The site on bacterial small ribosomal subunit protein uS17 poses a mixed chemical problem. Its strands place hydrophobic side chains among positively charged ones, and a largely polar tail runs alongside. A binder has to cover the nonpolar patches while giving the nearby charges and backbone groups suitable partners. The binder here is a nanobody, numbered sequentially along its chain, as is the target.

Target sequence: MKLFIGNVISVKMKQTAVVNVTRAWTHPIYHKTIKRTKKYLVHDPQSLAVVGDVVRFAPAKPFSKRKHFILREVVSHHQLTQPVEANL

Starting nanobody: QVQLVESGGGLVQAGGTLKLSCAASGSTSGVYLEAWYRQAPGKQRELVASILFTGSTYYADSVKGRFTISKDNAENTLYLRMNSLKPEDTAVYYCKAIIQRGDDTLDYWGQGTQVTVSS

A model of the two together, with the target as the first chain:
Amino acid sequence: MKLFIGNVISVKMKQTAVVNVTRAWTHPIYHKTIKRTKKYLVHDPQSLAVVGDVVRFAPAKPFSKRKHFILREVVSHHQLTQPVEANL
Amino acid sequence: QVQLVESGGGLVQAGGTLKLSCAASGSTSGVYLEAWYRQAPGKQRELVASILFTGSTYYADSVKGRFTISKDNAENTLYLRMNSLKPEDTAVYYCKAIIQRGDDTLDYWGQGTQVTVSS
Repeated sequence: MKLFIGNVISVKMKQTAVVNVTRAWTHPIYHKTIKRTKKYLVHDPQSLAVVGDVVRFAPAKPFSKRKHFILREVVSHHQLTQPVEANL
Repeated sequence: QVQLVESGGGLVQAGGTLKLSCAASGSTSGVYLEAWYRQAPGKQRELVASILFTGSTYYADSVKGRFTISKDNAENTLYLRMNSLKPEDTAVYYCKAIIQRGDDTLDYWGQGTQVTVSS
């Protein structure tokens, strides 16, 4: 089972955490590592997530049109340190 | 494919200082989070401190201001400096790494090192 990891950036939506996932990708020609981010809507039925948390989540049955993931674990608590995302 | 080996535990008097080390070997690229956990007899394992790939740190309230987590990337070693130790800090301390591989994550744990704080 795939477990994604990321930082919670919003919990304003009911039973939903918006999670920012950062991945590193090395370009095959230039050999430079590029970091990319993507936001996921993660179902959080017990409202466990807090902004800044490092969380893991997994694919699940759709809870809405854009909510296909469920929270699995709050790994640790961190202050949100991300600048404005470049891949918006 | 990642091995974590803790060291630096032992017996220390209350108020004392210890520095734990966790040496990582194997395929260590892609580390997302590294952490120290501890488990006292009869209790559940608890998160003590963590450090993200960004350098951001977290400390449990019970250790804030006394413990410092750090990483030496050149030596691929995670540290926990523990000051002002209390008998309540007595536990087995475990090193953990979460490694991101594509869209998945993998957990690795060390075998633990005993810390005993006498009064």

All structures are computed, and shifts in binding reflect how a model rates each mutant's interface, with nothing measured.

In the starting design, the first baseline, the binder's CDR1 rests on target Ile5, Val54 and Val75. CDR2 meets target Val54 and the stretch from Ser76 to His78. CDR3 pairs with the backbone of target Leu3 and forms salt bridges to target Arg23 and Arg56. Every change below is in the nanobody.

Changing leucine 52 to threonine and tyrosine 58 to tryptophan is expected to reduce affinity sharply. In the baseline, these CDR2 residues both touch target His78, with the leucine also covering Val54 and the tyrosine His77. Threonine offers less nonpolar surface and tryptophan needs more room, but the mutant has no reliable pose to show which matters.

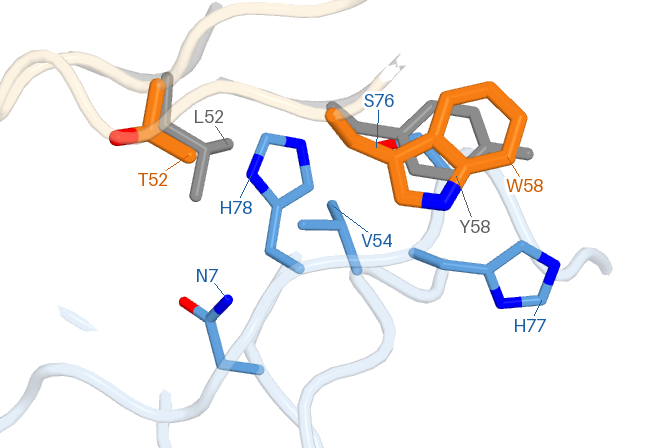
Leucine 52 to threonine and tyrosine 58 to tryptophan, overlaid on the baseline pose near target Val54, His77 and His78, with old side chains gray, new ones orange and target residues blue. Dashes in these pictures mark polar contacts in a single prediction; the text follows the consensus of the predictions, so the two can differ.

Aspartate 104 to tyrosine, in CDR3, leaves predicted binding about level. The aspartate lies against target Lys2 and hydrogen bonds to the Leu3 backbone, whereas the ring only grazes Met1 through Leu3. CDR2 also loses contacts with target His78, so these interactions appear dispensable in this mutant. The baseline keeps its aspartate.

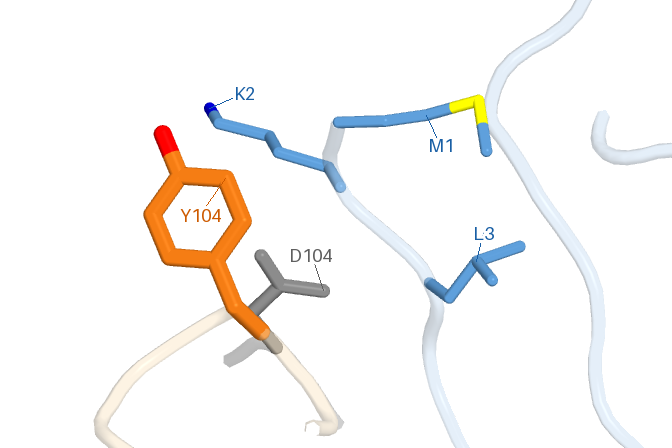
Aspartate 104 to tyrosine, beside target Met1, Lys2 and Leu3.

Threonine 57 to glutamine with tyrosine 58 to alanine makes little difference to expected affinity, and neither is kept. Either side chain at binder position 57 only skims target His78. The alanine retains the contact with His78 but gives up His77, suggesting that a ring is not essential, at least alongside the glutamine.

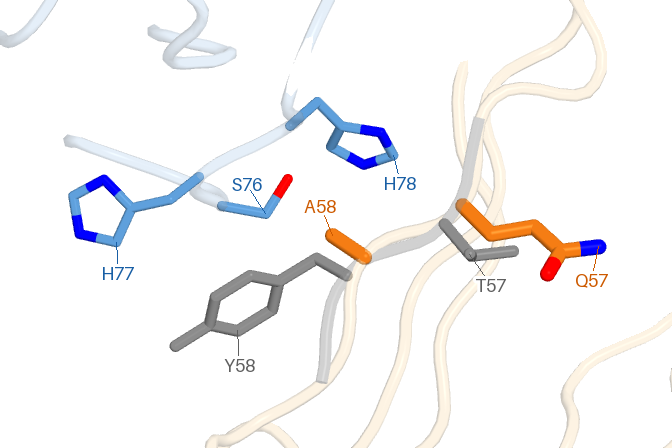
Threonine 57 to glutamine and tyrosine 58 to alanine, near target Ser76, His77 and His78.

With serine 50 changed to tryptophan, the nanobody is less likely to bind, by the model. This CDR2 serine hydrogen bonds to target Ser76 and His78. The indole replaces those bonds with packing on Val54 and Ser76, while binder Leu33, Leu47 and Leu52 each lose a contact. Its bulk probably displaces neighbors that already cover this surface.

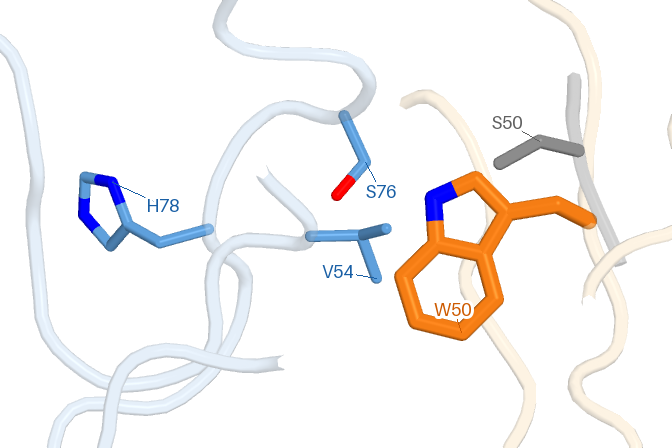
Serine 50 to tryptophan, among target Val54, Ser76 and His78.

Leucine 52 to aspartate plus glycine 102 to aspartate is predicted to diminish binding greatly. No dependable pose emerges. A carboxylate is a poor substitute for leucine against target Val54, since burying it costs hydration. The CDR3 glycine scarcely reaches target Arg23, but replacing it could restrict the loop, so either change may contribute.

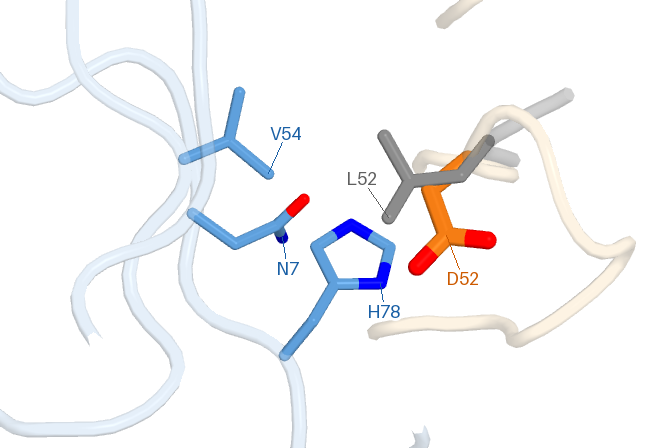
Leucine 52 to aspartate, overlaid on the baseline pose near target Asn7, Val54 and His78.

Tyrosine 58 to glycine is expected to reduce affinity. Packing on target His77 and His78 dwindles to a glancing touch, and CDR3 loses hydrogen bonds to the target backbone at Leu3 and Thr22. Unlike the alanine tried earlier, glycine leaves no side chain against His78 and may loosen the binder's strand.

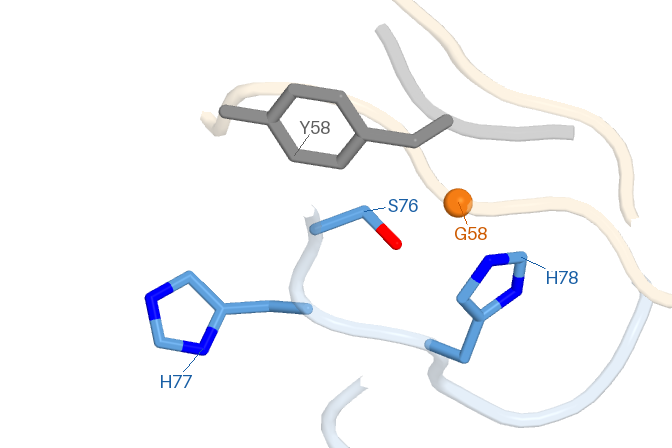
Tyrosine 58 to glycine, beside target Ser76, His77 and His78.

Pairing leucine 52 to arginine with aspartate 103 to asparagine makes the nanobody far less likely to bind, by the model. The first puts a charge where leucine covers target Val54. The second neutralizes the CDR3 partner of target Arg23. Both are plausible liabilities on a basic, partly hydrophobic surface, though the pose is too uncertain to interpret.

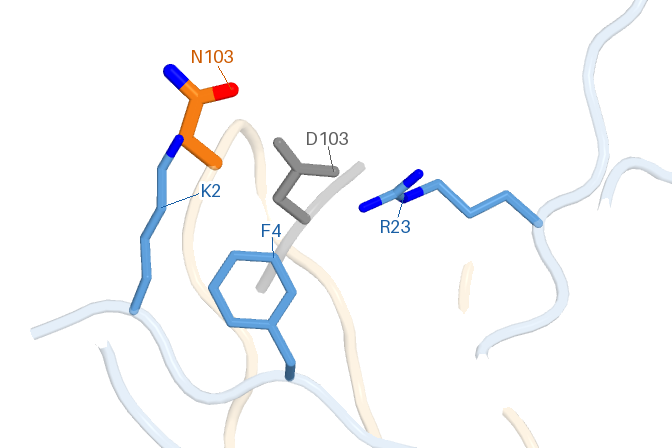
Aspartate 103 to asparagine, overlaid on the baseline pose near target Lys2, Phe4 and Arg23.

Tyrosine 58 to glutamine together with glutamine 100 to tyrosine is predicted to diminish binding. The changes remove the ring lying on target His77 and His78 and the CDR3 amide that hydrogen bonds to the target's Thr22 backbone. The model cannot place this mutant confidently, and the two effects remain entangled.

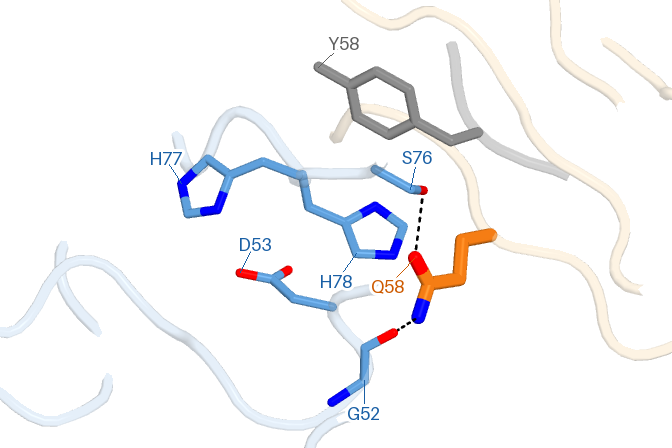
Tyrosine 58 to glutamine, near target Asp53, Ser76, His77 and His78.

Leucine 33 to isoleucine, in CDR1, is expected to reduce affinity steeply. The leucine sits on target Val54 and Val75, and the mutant finds no convincing pose. Isoleucine is just as large and similarly hydrophobic but branches closer to the backbone, so this patch probably selects for shape.

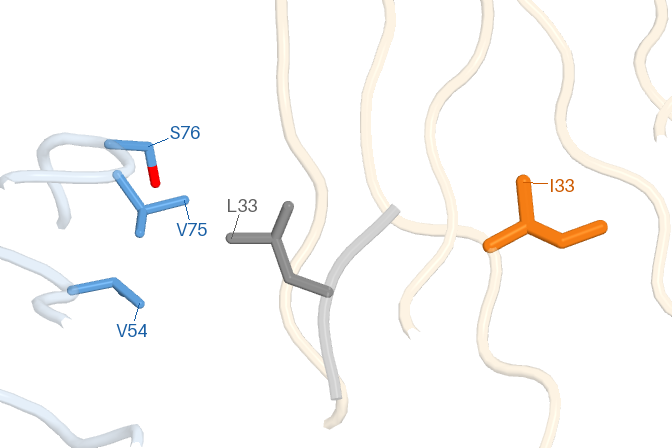
Leucine 33 to isoleucine, overlaid on the baseline pose near target Val54, Val75 and Ser76.

When aspartate 103 becomes tryptophan, predicted binding diminishes. The indole touches the same target residues, Lys2, Phe4 and Arg23, but cannot form the salt bridge to Arg23. Here the charge seems to be worth more than a larger packing surface.

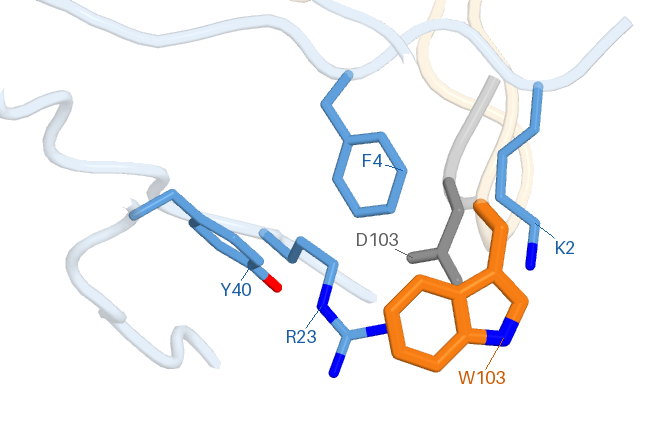
Aspartate 103 to tryptophan, beside target Lys2, Phe4 and Arg23.

Tyrosine 58 to leucine leaves the nanobody less likely to bind, by the model. No trustworthy pose shows how leucine meets target His77 and His78. Hydrophobicity alone seems insufficient, and the contacts do not explain why the smaller alanine is tolerated in its double mutant.

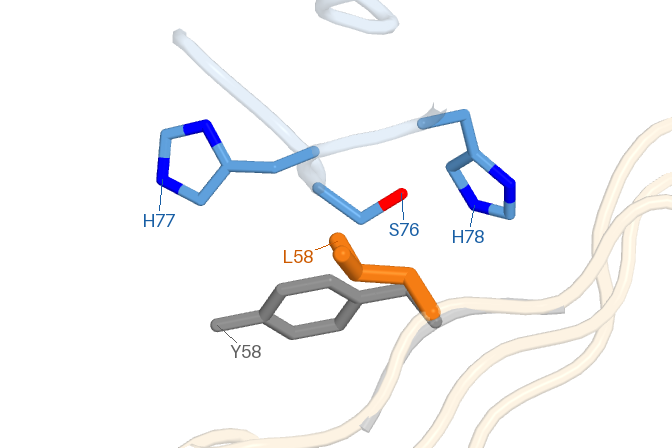
Tyrosine 58 to leucine, overlaid on the baseline pose near target Ser76, His77 and His78.

Serine 56 to valine with glycine 102 to leucine is expected to reduce affinity. The CDR2 serine's hydrogen bond to target His78 disappears, and valine finds no stable contact. Binder Ser50, Leu52 and Tyr58 also let go of His78. New backbone hydrogen bonds, from binder Leu102 to target Arg23 and binder Tyr59 to target Gln79, apparently do not compensate, though neither change can be singled out.

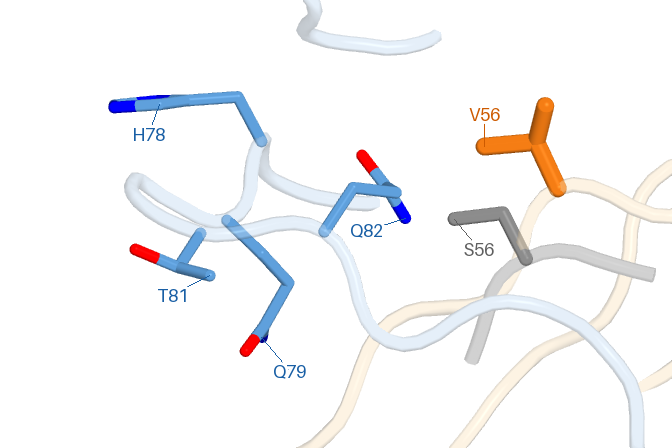
Serine 56 to valine, near target His78, Gln79, Thr81 and Gln82.

Combining tyrosine 58 to lysine with aspartate 107 to asparagine is predicted to diminish binding severely. Lysine brings a positive charge toward target His77 and His78, and asparagine forfeits CDR3's salt bridge to target Arg56. That could leave the arginine facing binder Lys96 with no countercharge, but there is no reliable pose to check.

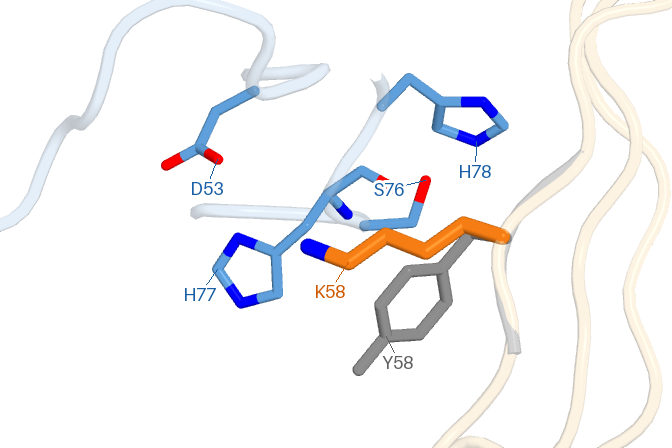
Tyrosine 58 to lysine, overlaid on the baseline pose near target Asp53, His77 and His78.

With leucine 52 to arginine and tyrosine 58 to phenylalanine, expected affinity falls a long way. The pose is again unresolved. Phenylalanine preserves the ring that meets the target histidines, so suspicion falls on the arginine beside target Val54. Every polar replacement of binder Leu52 so far fares badly, although none is tested alone.

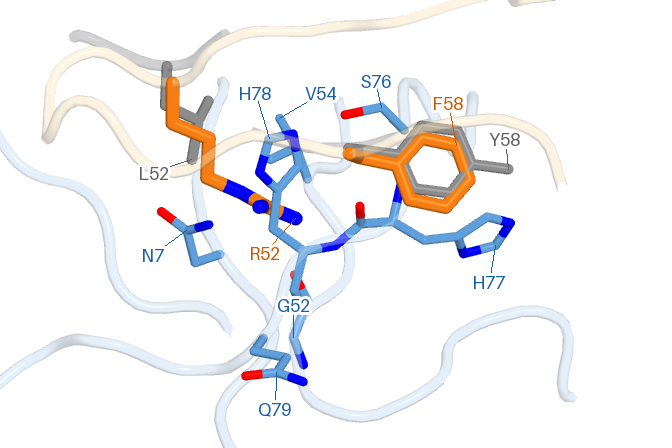
Leucine 52 to arginine and tyrosine 58 to phenylalanine, overlaid on the baseline pose near target Val54, His77 and His78.

Phenylalanine 53 to tryptophan, in CDR2, is predicted to boost binding. The phenylalanine has no lasting contact with the target, while the larger indole reaches Thr22 and Lys35. A broad ring suits a threonine methyl and a lysine's hydrocarbon stem, and it probably helps by adding surface without costing other contacts. This mutant becomes the baseline.

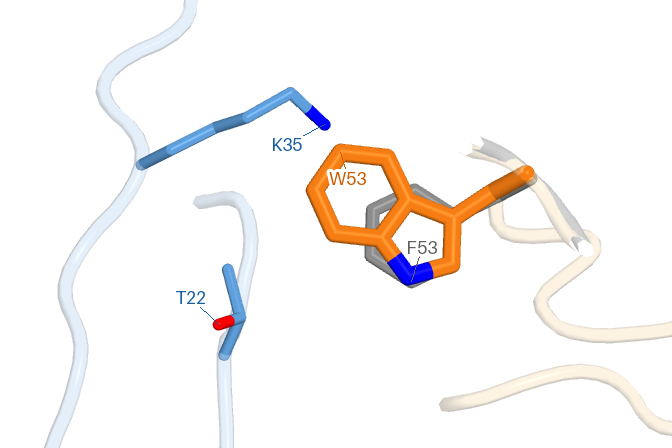
Phenylalanine 53 to tryptophan, beside target Thr22 and Lys35.

On that baseline, tyrosine 32 to aspartate makes the nanobody much less likely to bind, by the model. The CDR1 tyrosine covers target Ile5 and hydrogen bonds to Asn7. The mutant lacks a credible pose, plausibly because a short, charged side chain cannot shield the isoleucine.

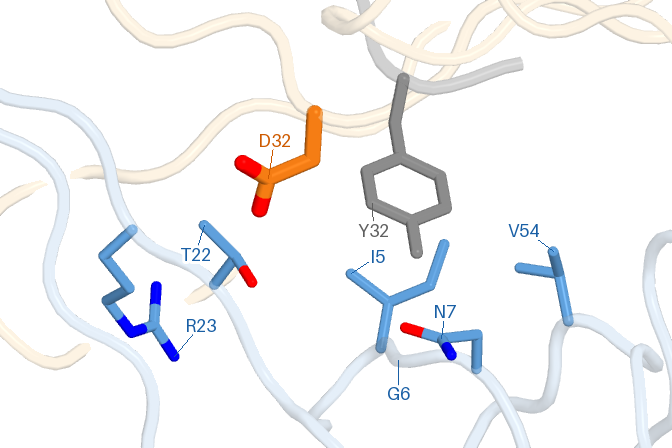
Tyrosine 32 to aspartate, near target Ile5, Asn7 and Thr22.

Tyrosine 32 to lysine with tyrosine 58 to histidine is expected to reduce affinity drastically. This too yields no firm pose. With either charge at binder position 32 faring poorly, losing the ring over target Ile5 is a reasonable common explanation, though the histidine near target His77 and His78 may share the cost.

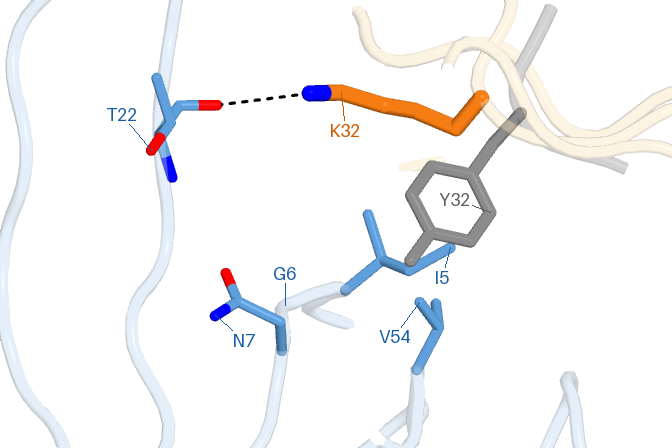
Tyrosine 32 to lysine, near target Ile5, Asn7 and Val54.

Serine 56 to threonine leaves predicted affinity essentially unchanged and is not retained. In the baseline, the serine both touches and hydrogen bonds to target His78, whereas threonine makes no persistent contact. Binder Tyr58 and Tyr59 pick up target Gln79, while binder Tyr32, Leu33 and Ser50 each lose an interaction. The trade suggests that the tail can be held in more than one way.

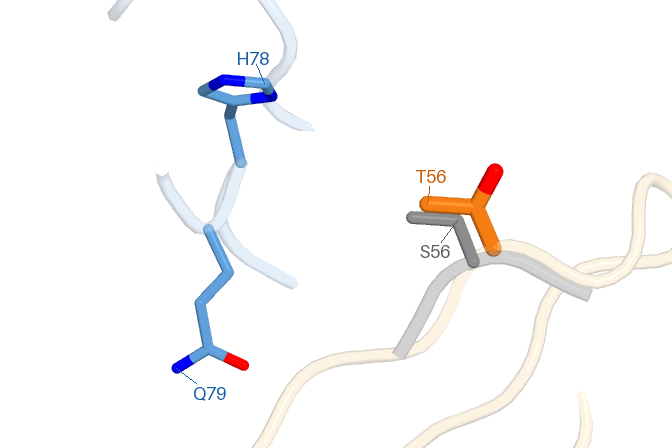
Serine 56 to threonine, beside target His78 and Gln79.

Serine 56 to histidine together with threonine 105 to serine is expected to enhance affinity. Where the old serine meets target His78, the histidine packs against Gln79, Leu80 and Val84 and makes a backbone hydrogen bond with Gln79. Binder Ser50 switches from target Ser76 and His78 to Gln79, and binder Leu52 gains target Leu80, while binder Tyr32 loses its bond to target Asn7. In CDR3, the new serine preserves threonine's contacts with target Leu3, Ile5 and Arg56 and adds a backbone hydrogen bond to Arg56. The wider hold on the tail may explain the gain, but neither change is isolated. Both enter the baseline.

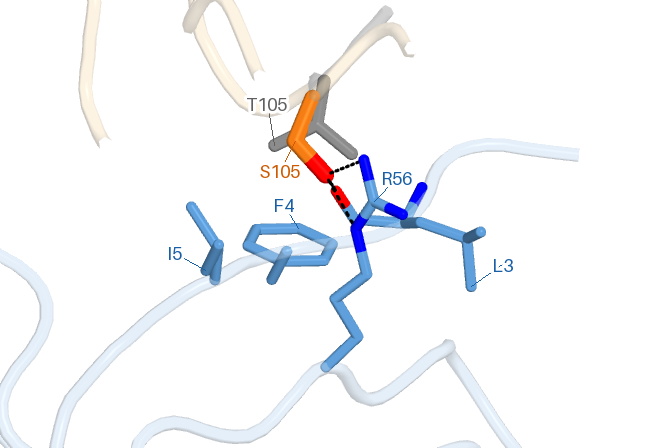
Threonine 105 to serine, among target Leu3, Phe4, Ile5 and Arg56.

The best design overall therefore carries phenylalanine 53 to tryptophan, serine 56 to histidine and threonine 105 to serine. By the model it is far more likely to bind than the starting nanobody, with moderate confidence in its interface. Its CDR2 extends along the tail, with binder Gly55 and Thr57 pairing with the backbone of target Glu85 and Pro83, respectively.

Final nanobody: QVQLVESGGGLVQAGGTLKLSCAASGSTSGVYLEAWYRQAPGKQRELVASILWTGHTYYADSVKGRFTISKDNAENTLYLRMNSLKPEDTAVYYCKAIIQRGDDSLDYWGQGTQVTVSS

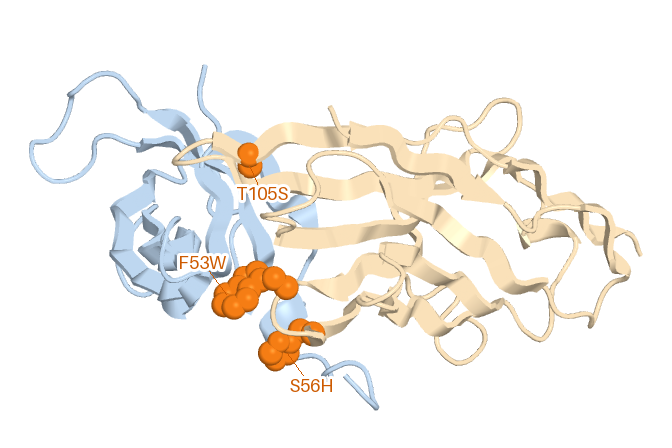
The whole final complex, with the target pale blue, the binder pale orange and side chains that differ from the start as orange spheres.

Against this target, the predictions favor well-shaped nonpolar cover for Ile5, Val54 and Val75, supplied by binder Tyr32, Leu33 and Leu52, and a large aromatic at binder position 53 to reach target Thr22 and Lys35. They favor an acid at binder position 103 for target Arg23 and, on less direct evidence, another at 107 for target Arg56. For the tail, they prefer a small polar residue at binder position 50, with tyrosine the safest choice at 58. Histidine at binder position 56 is favored in combination with serine at 105, which maintains the backbone pairing with target Leu3. The predictions argue against charges over the hydrophobic patch, branching near the backbone at binder position 33, bulk at 50, and trading the salt bridge at 103 for packing alone.